The target is an archaeal TrmB family transcriptional regulator.

Target sequence: MSISDHAKRILRELGLTEYETRAYLSLLEKGATTASQISEHANVPYSKIYEVLNSLERKGWIETKRGRPSRYYPKSPSEALNAVRLRLEDSLKSWEQTVVSELQPLYEKREIREKPDIWILRGEFSILAKLREMLSKAKVELMIAAPTLTKALVEAFTPILISFKGSEVKALLLIGKDVNEQIIEKLNDVAEVRVRDHMFGGGVIVDGKEALLLLGEEKPTLVIWSDHMGLVKFAKDYFQYLWDSSEII

Starting nanobody, numbered sequentially along its chain: QVQLVESGGGLVQAGGSLRLSCTASGYTSDLFLMAWYRQAPGKERELVAAIKRDGYTNYADSVKGRFTISRDNTKNTVSLQMDSLKPEDTAVYYCNALSVTEEDLTLNEFWGQGTQVTVSS

Predicted structure:
């Protein structure tokens, strides 16, 4: 019976006003009914109730069956959240088309004139975006060291590694021994996999030309990208050392 | 348990089109990747196209520009639009889906029963 203030706050963050939240919750509690009954139960002014219900329908939280009187039906929370997700995804696609088409050329102009040898990356999404970019550019060789795997890393790596099966790209994957053997077995279908006990951090080296180093044992505390030949060669030599002393499975 | 059911296969003339569909049932919220594979007689099963939950796609070189994969997360359906079909596209096409169990990082793989696509010259 008691709906937490936490749940009500989340509904507002999802885009419902106070009155809309009350009306939706009233419909969930009491079932489908008329506008006058929703106004009474949810304590929403009668002068506002039709505006509130029309807005809820537009937002995908209720359905209206016209009649005399009209009846209002709540959509399930999971169904309504799917509608919210779809609207957000559509907006993001539209915004990306505008931002990329208009702003990306400006960025690329300046980058051509000033190209850093080393970048420190911050933020999980920025790091994952860079990883995806690097992996998709591989033409010859991928060297990947992952002392621990997470669901996010497996989900990021697997589709790209699958896309290289049967290609000329040689993928070498070095992982820690704590990783589930079933995952190792599946990854061995698309890459040459070895395991070892201990690695100081992880990394990705693409074509011997650029490297991303993720330093830290369980969570990266420092993430570096570089195409500087000295740093990449050092990383590649260290990967090779770890690889040569690792177990084949 | 996730179950995958394919439809849309059949016989078509070279240059024609087919649309394959695959519907997932069960606990589908964890499916981060859905894909189509194919297997011709005497050959190994090969990836045709894959699509992530967020819409990012990947295609085999042999089908780029001719095939389009799409995904409807509200209907738990993945589709493969196959245009400009060639006799070498003849194969059994399988729907595939992946999830990862977070606690032990188990990679769960689900396969459909397959649907035959035959392209005659």
């Amino acid at each position: 019976m008691s709906i937490s203030d936490h749940a009500k706050r989340i509904l507002r963050e999802l885009g419902l006003t106070e009155y809309e939240t009350r009306a939706y919750l009233s419909l969930l509690e009491k079932g489908a009914t008329t506008a006058s009954q929703i106004s009474e139960h949810a304590n929403v002014p009668y002068s506002k109730i039709y505006e509130v219900l029309n807005s809820l329908e537009r937002k995908g939280w209720i359905e209206t069956k016209r009649g005399r009187p009209s009846r209002y039906y709540p959509k399930s929370p999971s169904e309504a959240l799917n509608a919210v997700r779809l609207r957000l995804e559509d907006s993001l696609k539209s915004w990306e088309q505008t931002v990329v088409s208009e702003l990306q050329p400006l960025y690329e102009k300046r980058e051509i004139r000033e190209k850093p040898d080393i970048w420190i990356l911050r933020g999980e999404f920025s790091i994952l975006a860079k990883l995806r970019e690097m992996l998709s550019k591989a033409k010859v060789e991928l060297m990947i060291a992952a002392p621990t795997l997470t669901k996010a890393l497996v989900e990021a790596f697997t589709p790209i590694l699958i896309s290289f099966k049967g290609s000329e790209v040689k993928a070498l994957l070095l992982i820690g021994k704590d990783v589930n053997e079933q995952i190792i077995e599946k990854l061995n279908d698309v890459a040459e996999v070895r395991v070892r006990d201990h690695m100081f951090g992880g990394g990705v080296i693409v074509d011997g030309k650029e490297a991303l180093l993720l330093l830290g044992e369980e969570k990266p505390t420092l993430v570096i990208w570089s195409d500087h030949m000295g740093l990449v060669k050092f990383a590649k030599d260290y990967f090779q050392y770890l690889w040569d002393s690792s177990e084949i499975i | 348990q996730v179950q995958l059911v394919e439809s849309g296969g059949g016989l078509v003339q070279a240059g024609g089109s087919l649309r394959l569909s695959c519907t997932a049932s069960g606990y589908t919220s964890d499916l981060f990747l859905m894909a189509w594979y194919r297997q011709a007689p005497g050959k190994e099963r090969e990836l045709v196209a894959a699509i992530k939950r967020d819409g990012y796609t990947n295609y085999a070189d042999s089908v780029k520009g001719r095939f389009t994969i799409s995904r409807d997360n509200t209907k738990n359906t993945v589709s493969l639009q196959m245009d400009s079909l060639k006799p070498e596209d003849t194969a059994v096409y399988y729907c595939n889906a992946l999830s990862v169990t977070e606690e032990d990082l188990t990679l769960n793989e689900f396969w459909g029963q397959g649907t035959q696509v035959t392209v005659s010259s």

All structures and changes in binding described here are predictions, not measurements.

## Trial 1

Do the binder mutations R53->K and E109->D compromise recognition of the target?

No, predicted recognition improves, and both enter the baseline. Position 53, in CDR2, has no lasting target contact before or after. In CDR3, the shorter D109 keeps E109's salt bridge to target K186. These unchanged contacts do not explain the gain.

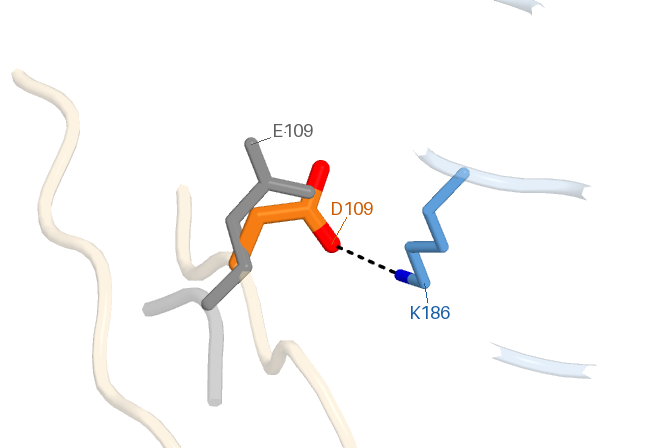
E109->D beside target K186, with the old side chain gray, the new one orange and target residues blue. These views use one predicted model apiece and draw its polar contacts as dashes; the text counts only contacts that most of the models share.

## Trial 2

Can you tell me if L105->V and N108->D, both in CDR3, compromise binding?

They are predicted to strengthen it, so both are kept. L105 lies against target L149, T150, V154 and I183, while the smaller valine reaches only L149 and T150. D108 grazes target Q182, where N108 had no steady partner, and binder L107 gains a backbone hydrogen bond to Q182. The loop may settle better, though neither mutation can be credited alone.

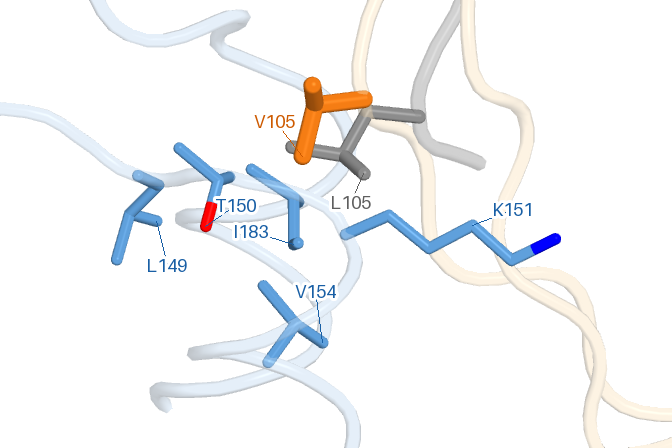
L105->V with target L149, T150, K151, V154 and I183.

## Trial 3

Do F32->Y and V100->L strengthen binding?

No, predicted binding is far weaker, and the baseline stands. F32, in CDR1, rests on target E155 and P159, and V100, in CDR3, on target K151 and V154. The variant cannot be placed reliably, so its contacts are unknown. An added hydroxyl or a longer side chain might crowd this helical surface.

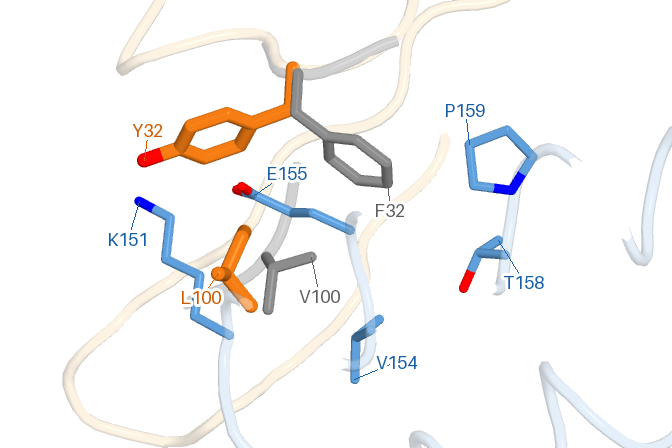
F32->Y and V100->L laid onto the baseline pose, near target K151, V154, E155 and P159.

## Trial 4

Thinking about Y56->S and V105->N for the binder: worth it?

Probably not; binding is predicted to fall sharply, and both are dropped. Y56, in CDR2, leans on target R132, and V105 on target L149 and T150. No dependable binding position emerges for the variant. Losing the ring, or putting a polar amide against the target's leucine, could be responsible.

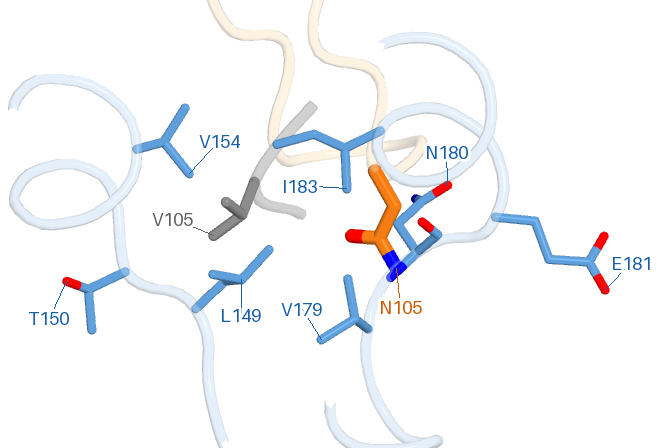
V105->N laid onto the baseline pose, near target L149, T150, V154 and I183.

## Trial 5

Does the F32->I, L98->F variant show enhanced affinity over the baseline?

No, predicted affinity is greatly diminished, and neither mutation stays. F32 covers target E155 and P159, while L98, in CDR3, just brushes target T158 and I162. The variant's placement is uncertain. Rings stack well on proline, so losing F32's may hurt, but the bulkier F98 could also contribute.

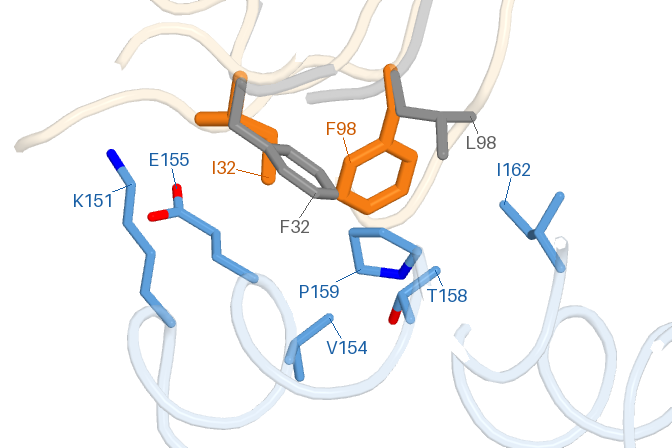
F32->I and L98->F laid onto the baseline pose, near target E155, T158, P159 and I162.

## Trial 6

Do K52->T and L98->Y reduce the binder's affinity?

No, computed affinity rises, and both join the baseline. K52, in CDR2, holds a positive charge near target R132. Threonine removes that likely repulsion while keeping contact with target P159. Y98 sits against target I162, which leucine only skimmed. Binder Y56, N58 and L107 also gain packing on target I160, S163 and T158, respectively. Charge relief and closer packing may both help.

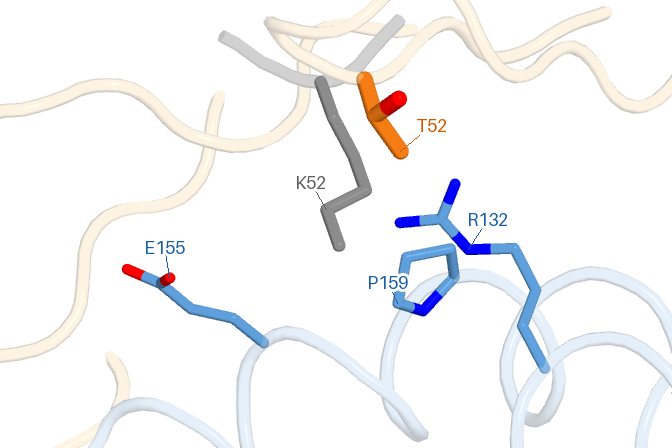
K52->T with target R132, E155 and P159.

## Trial 7

Do Y56->I and T101->G compromise recognition?

No, predicted recognition is about the same, so the baseline is unchanged. I56 keeps the tyrosine's contact with target R132 but loses target I160. Position 101, in CDR3, has no stable contact either way, while binder E102 gains a salt bridge to target K151. A ring at 56 appears dispensable here.

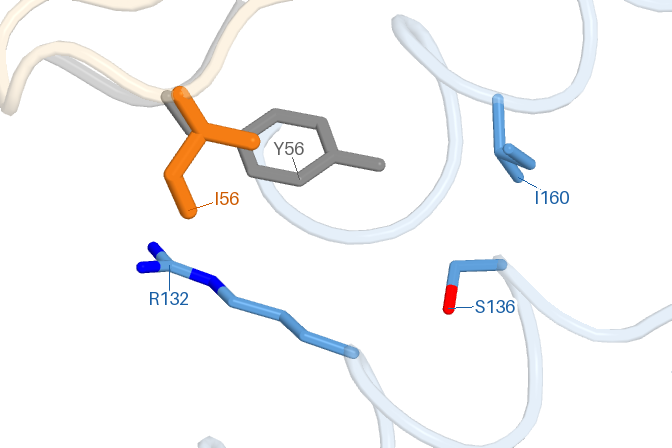
Y56->I with target R132, S136 and I160.

## Trial 8

Can you tell me if V105->F and L107->F, both in CDR3, compromise binding?

Yes, modelled binding weakens, and both are discarded. V105 touches target T150, and F105 adds L149, V154 and I183. F107 keeps leucine's contacts with target T158, Q182, I183 and K186, adding V154 and L187. Binder L33 and Y98 also reach T158. However, binder F32 leaves target P159, N58 stops packing on target S163, and D104 loses its hydrogen bond to target N180. The rings may gain local contact by displacing the rest of the binder.

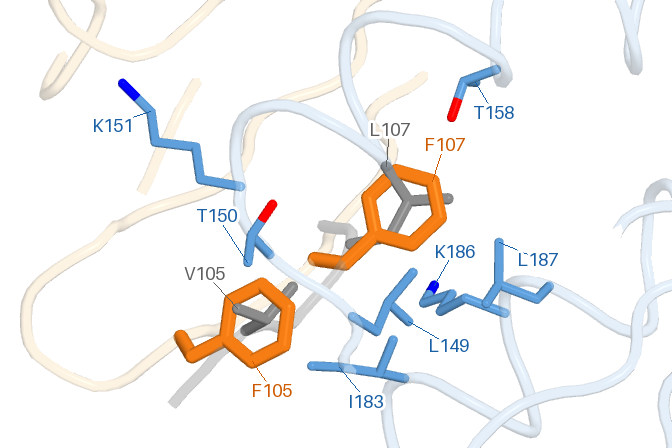
V105->F and L107->F with target L149, T150, T158, I183, K186 and L187.

## Trial 9

Do Y56->G and L107->Q strengthen binding?

No, predicted binding drops steeply, and the baseline holds. Glycine removes the side chain lying on target R132 and I160. Glutamine puts a polar group where leucine meets target T158, I183 and K186. Either loss of hydrophobic surface could matter, but the variant has no trustworthy placement to show which.

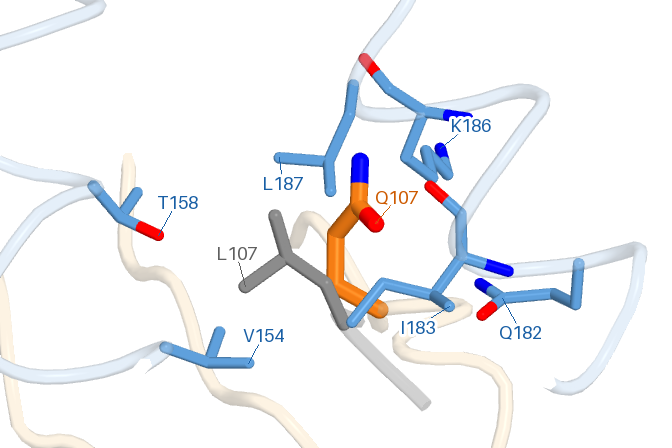
L107->Q laid onto the baseline pose, near target T158, Q182, I183 and K186.

## Trial 10

Thinking about T52->V and E102->D: worth it?

Not for binding; little change is expected, and neither is adopted. Valine matches threonine's shape and likewise rests on target P159, suggesting the hydroxyl is unnecessary. At 102, in CDR3, either acid only grazes target K151.

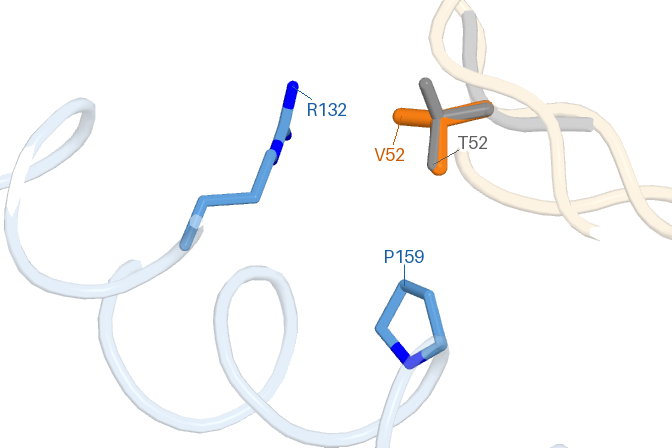
T52->V with target R132 and P159.

## Trial 11

Does the L33->M, V105->Y variant show enhanced affinity over the baseline?

No, computed affinity is much lower, so the baseline remains. In CDR1, M33 contacts target P159 as leucine does. Position 105 trades target T150 for K151. Binder E102 gains a salt bridge to K151, and T106 a hydrogen bond to target Q182. Yet binder L47 (framework), N58 and T106 lose packing on target I162, S163 and N180, respectively. The large tyrosine may shift the binder, though methionine could share the blame.

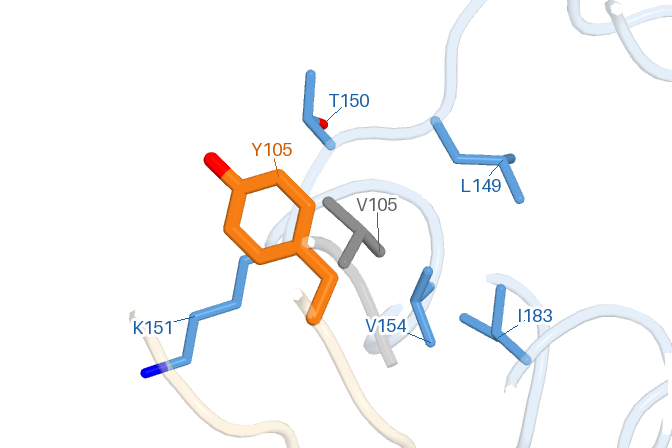
V105->Y with target L149, T150, K151, V154 and I183.

## Trial 12

Do Y56->E and Y98->L reduce affinity?

No, predicted affinity is roughly steady, and the baseline is retained. E56 gives up target R132 and I160, forming no lasting salt bridge despite its charge. L98 returns to brushing target T158 and I162, and binder L47, T106 and L107 lose some packing. These losses do not explain the steady result, but neither tyrosine seems essential.

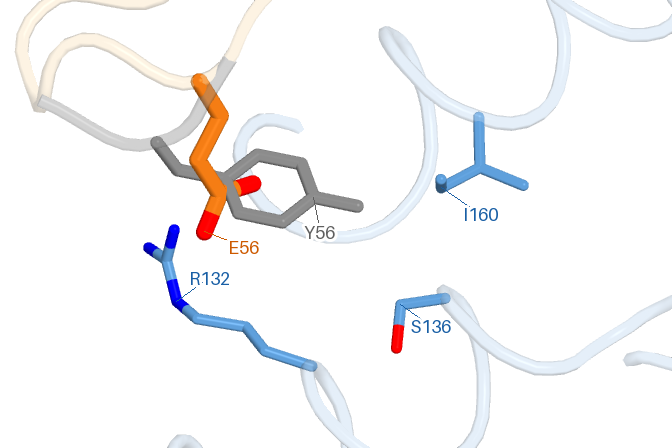
Y56->E with target R132, S136 and I160.

## Trial 13

Do D30->Y and V105->L compromise recognition?

No, modelled recognition is essentially unaffected, and neither is carried forward. In CDR1, Y30 forfeits aspartate's salt bridge to target K151 and finds no steady replacement. L105 extends beyond target T150 to L149, K151 and I183. Binder L107 gains target V154 and L187, while binder F32 loses target P159. The gains and losses may cancel.

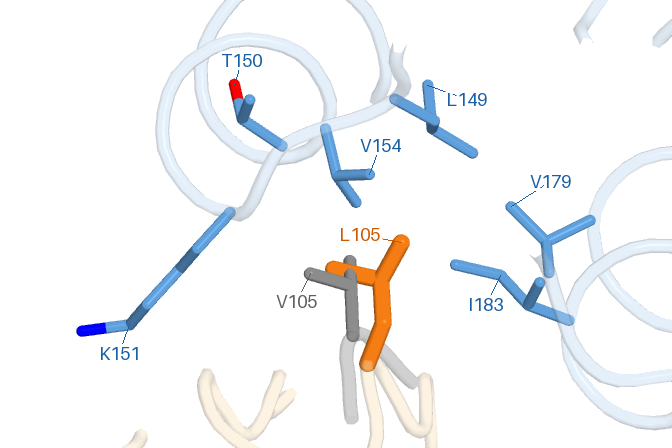
V105->L with target L149, T150, K151 and I183.

## Trial 14

Can you tell me if E102->Y and V105->D compromise binding?

Yes, binding is predicted to weaken, and both are set aside. Y102, like glutamate, merely skims target K151. D105 leaves target T150 and only brushes N180, Q182 and I183. Binder D104 and T106 lose their hydrogen bond and packing, respectively, with N180, while Y98 and L107 shift contacts. A charge at 105 probably suits this largely nonpolar patch poorly.

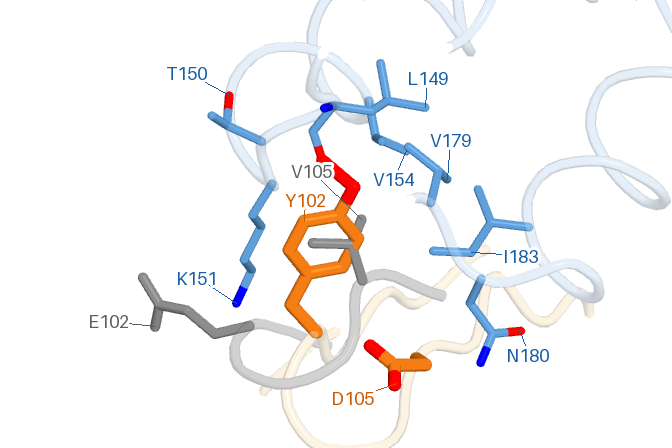
V105->D and E102->Y with target T150, K151, N180 and I183.

## What the target wants

The best design comes from trial 6 and carries K52->T, R53->K, L98->Y, L105->V, N108->D and E109->D. It is predicted to bind far better than the start, with a confidently modelled interface.

Final sequence: QVQLVESGGGLVQAGGSLRLSCTASGYTSDLFLMAWYRQAPGKERELVAAITKDGYTNYADSVKGRFTISRDNTKNTVSLQMDSLKPEDTAVYYCNAYSVTEEDVTLDDFWGQGTQVTVSS

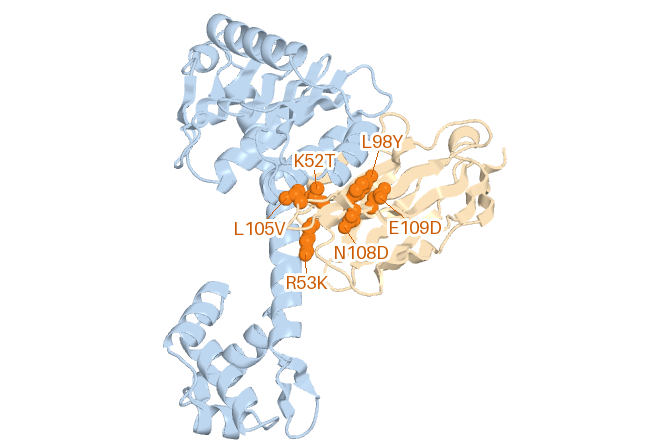
The final complex, with the target pale blue, the binder pale orange and the changed side chains as orange spheres.

Because mutations came in pairs, individual preferences are inferences. The predictions favor hydrophobic packing on the target's helices: binder F32 and L33 on P159, V100 on K151, V154 and E155, and L107 on T158, I183 and K186. Every variant replacing one of these fares worse.

At binder position 105, beside target T150, they favor valine or leucine over aromatic or polar residues. At 52, they favor a small neutral residue over a positive charge near target R132. Position 98 accepts tyrosine or leucine. Position 56 accepts tyrosine, isoleucine or glutamate, while the serine and glycine variants fare badly, possibly through their partner mutations.

Binder acids D30, D54 and D109 pair with target K151, R132 and K186, though D30 appears replaceable. The predictions argue against adding bulk at 105 and 107 at the expense of contacts elsewhere, especially around target S163 and N180.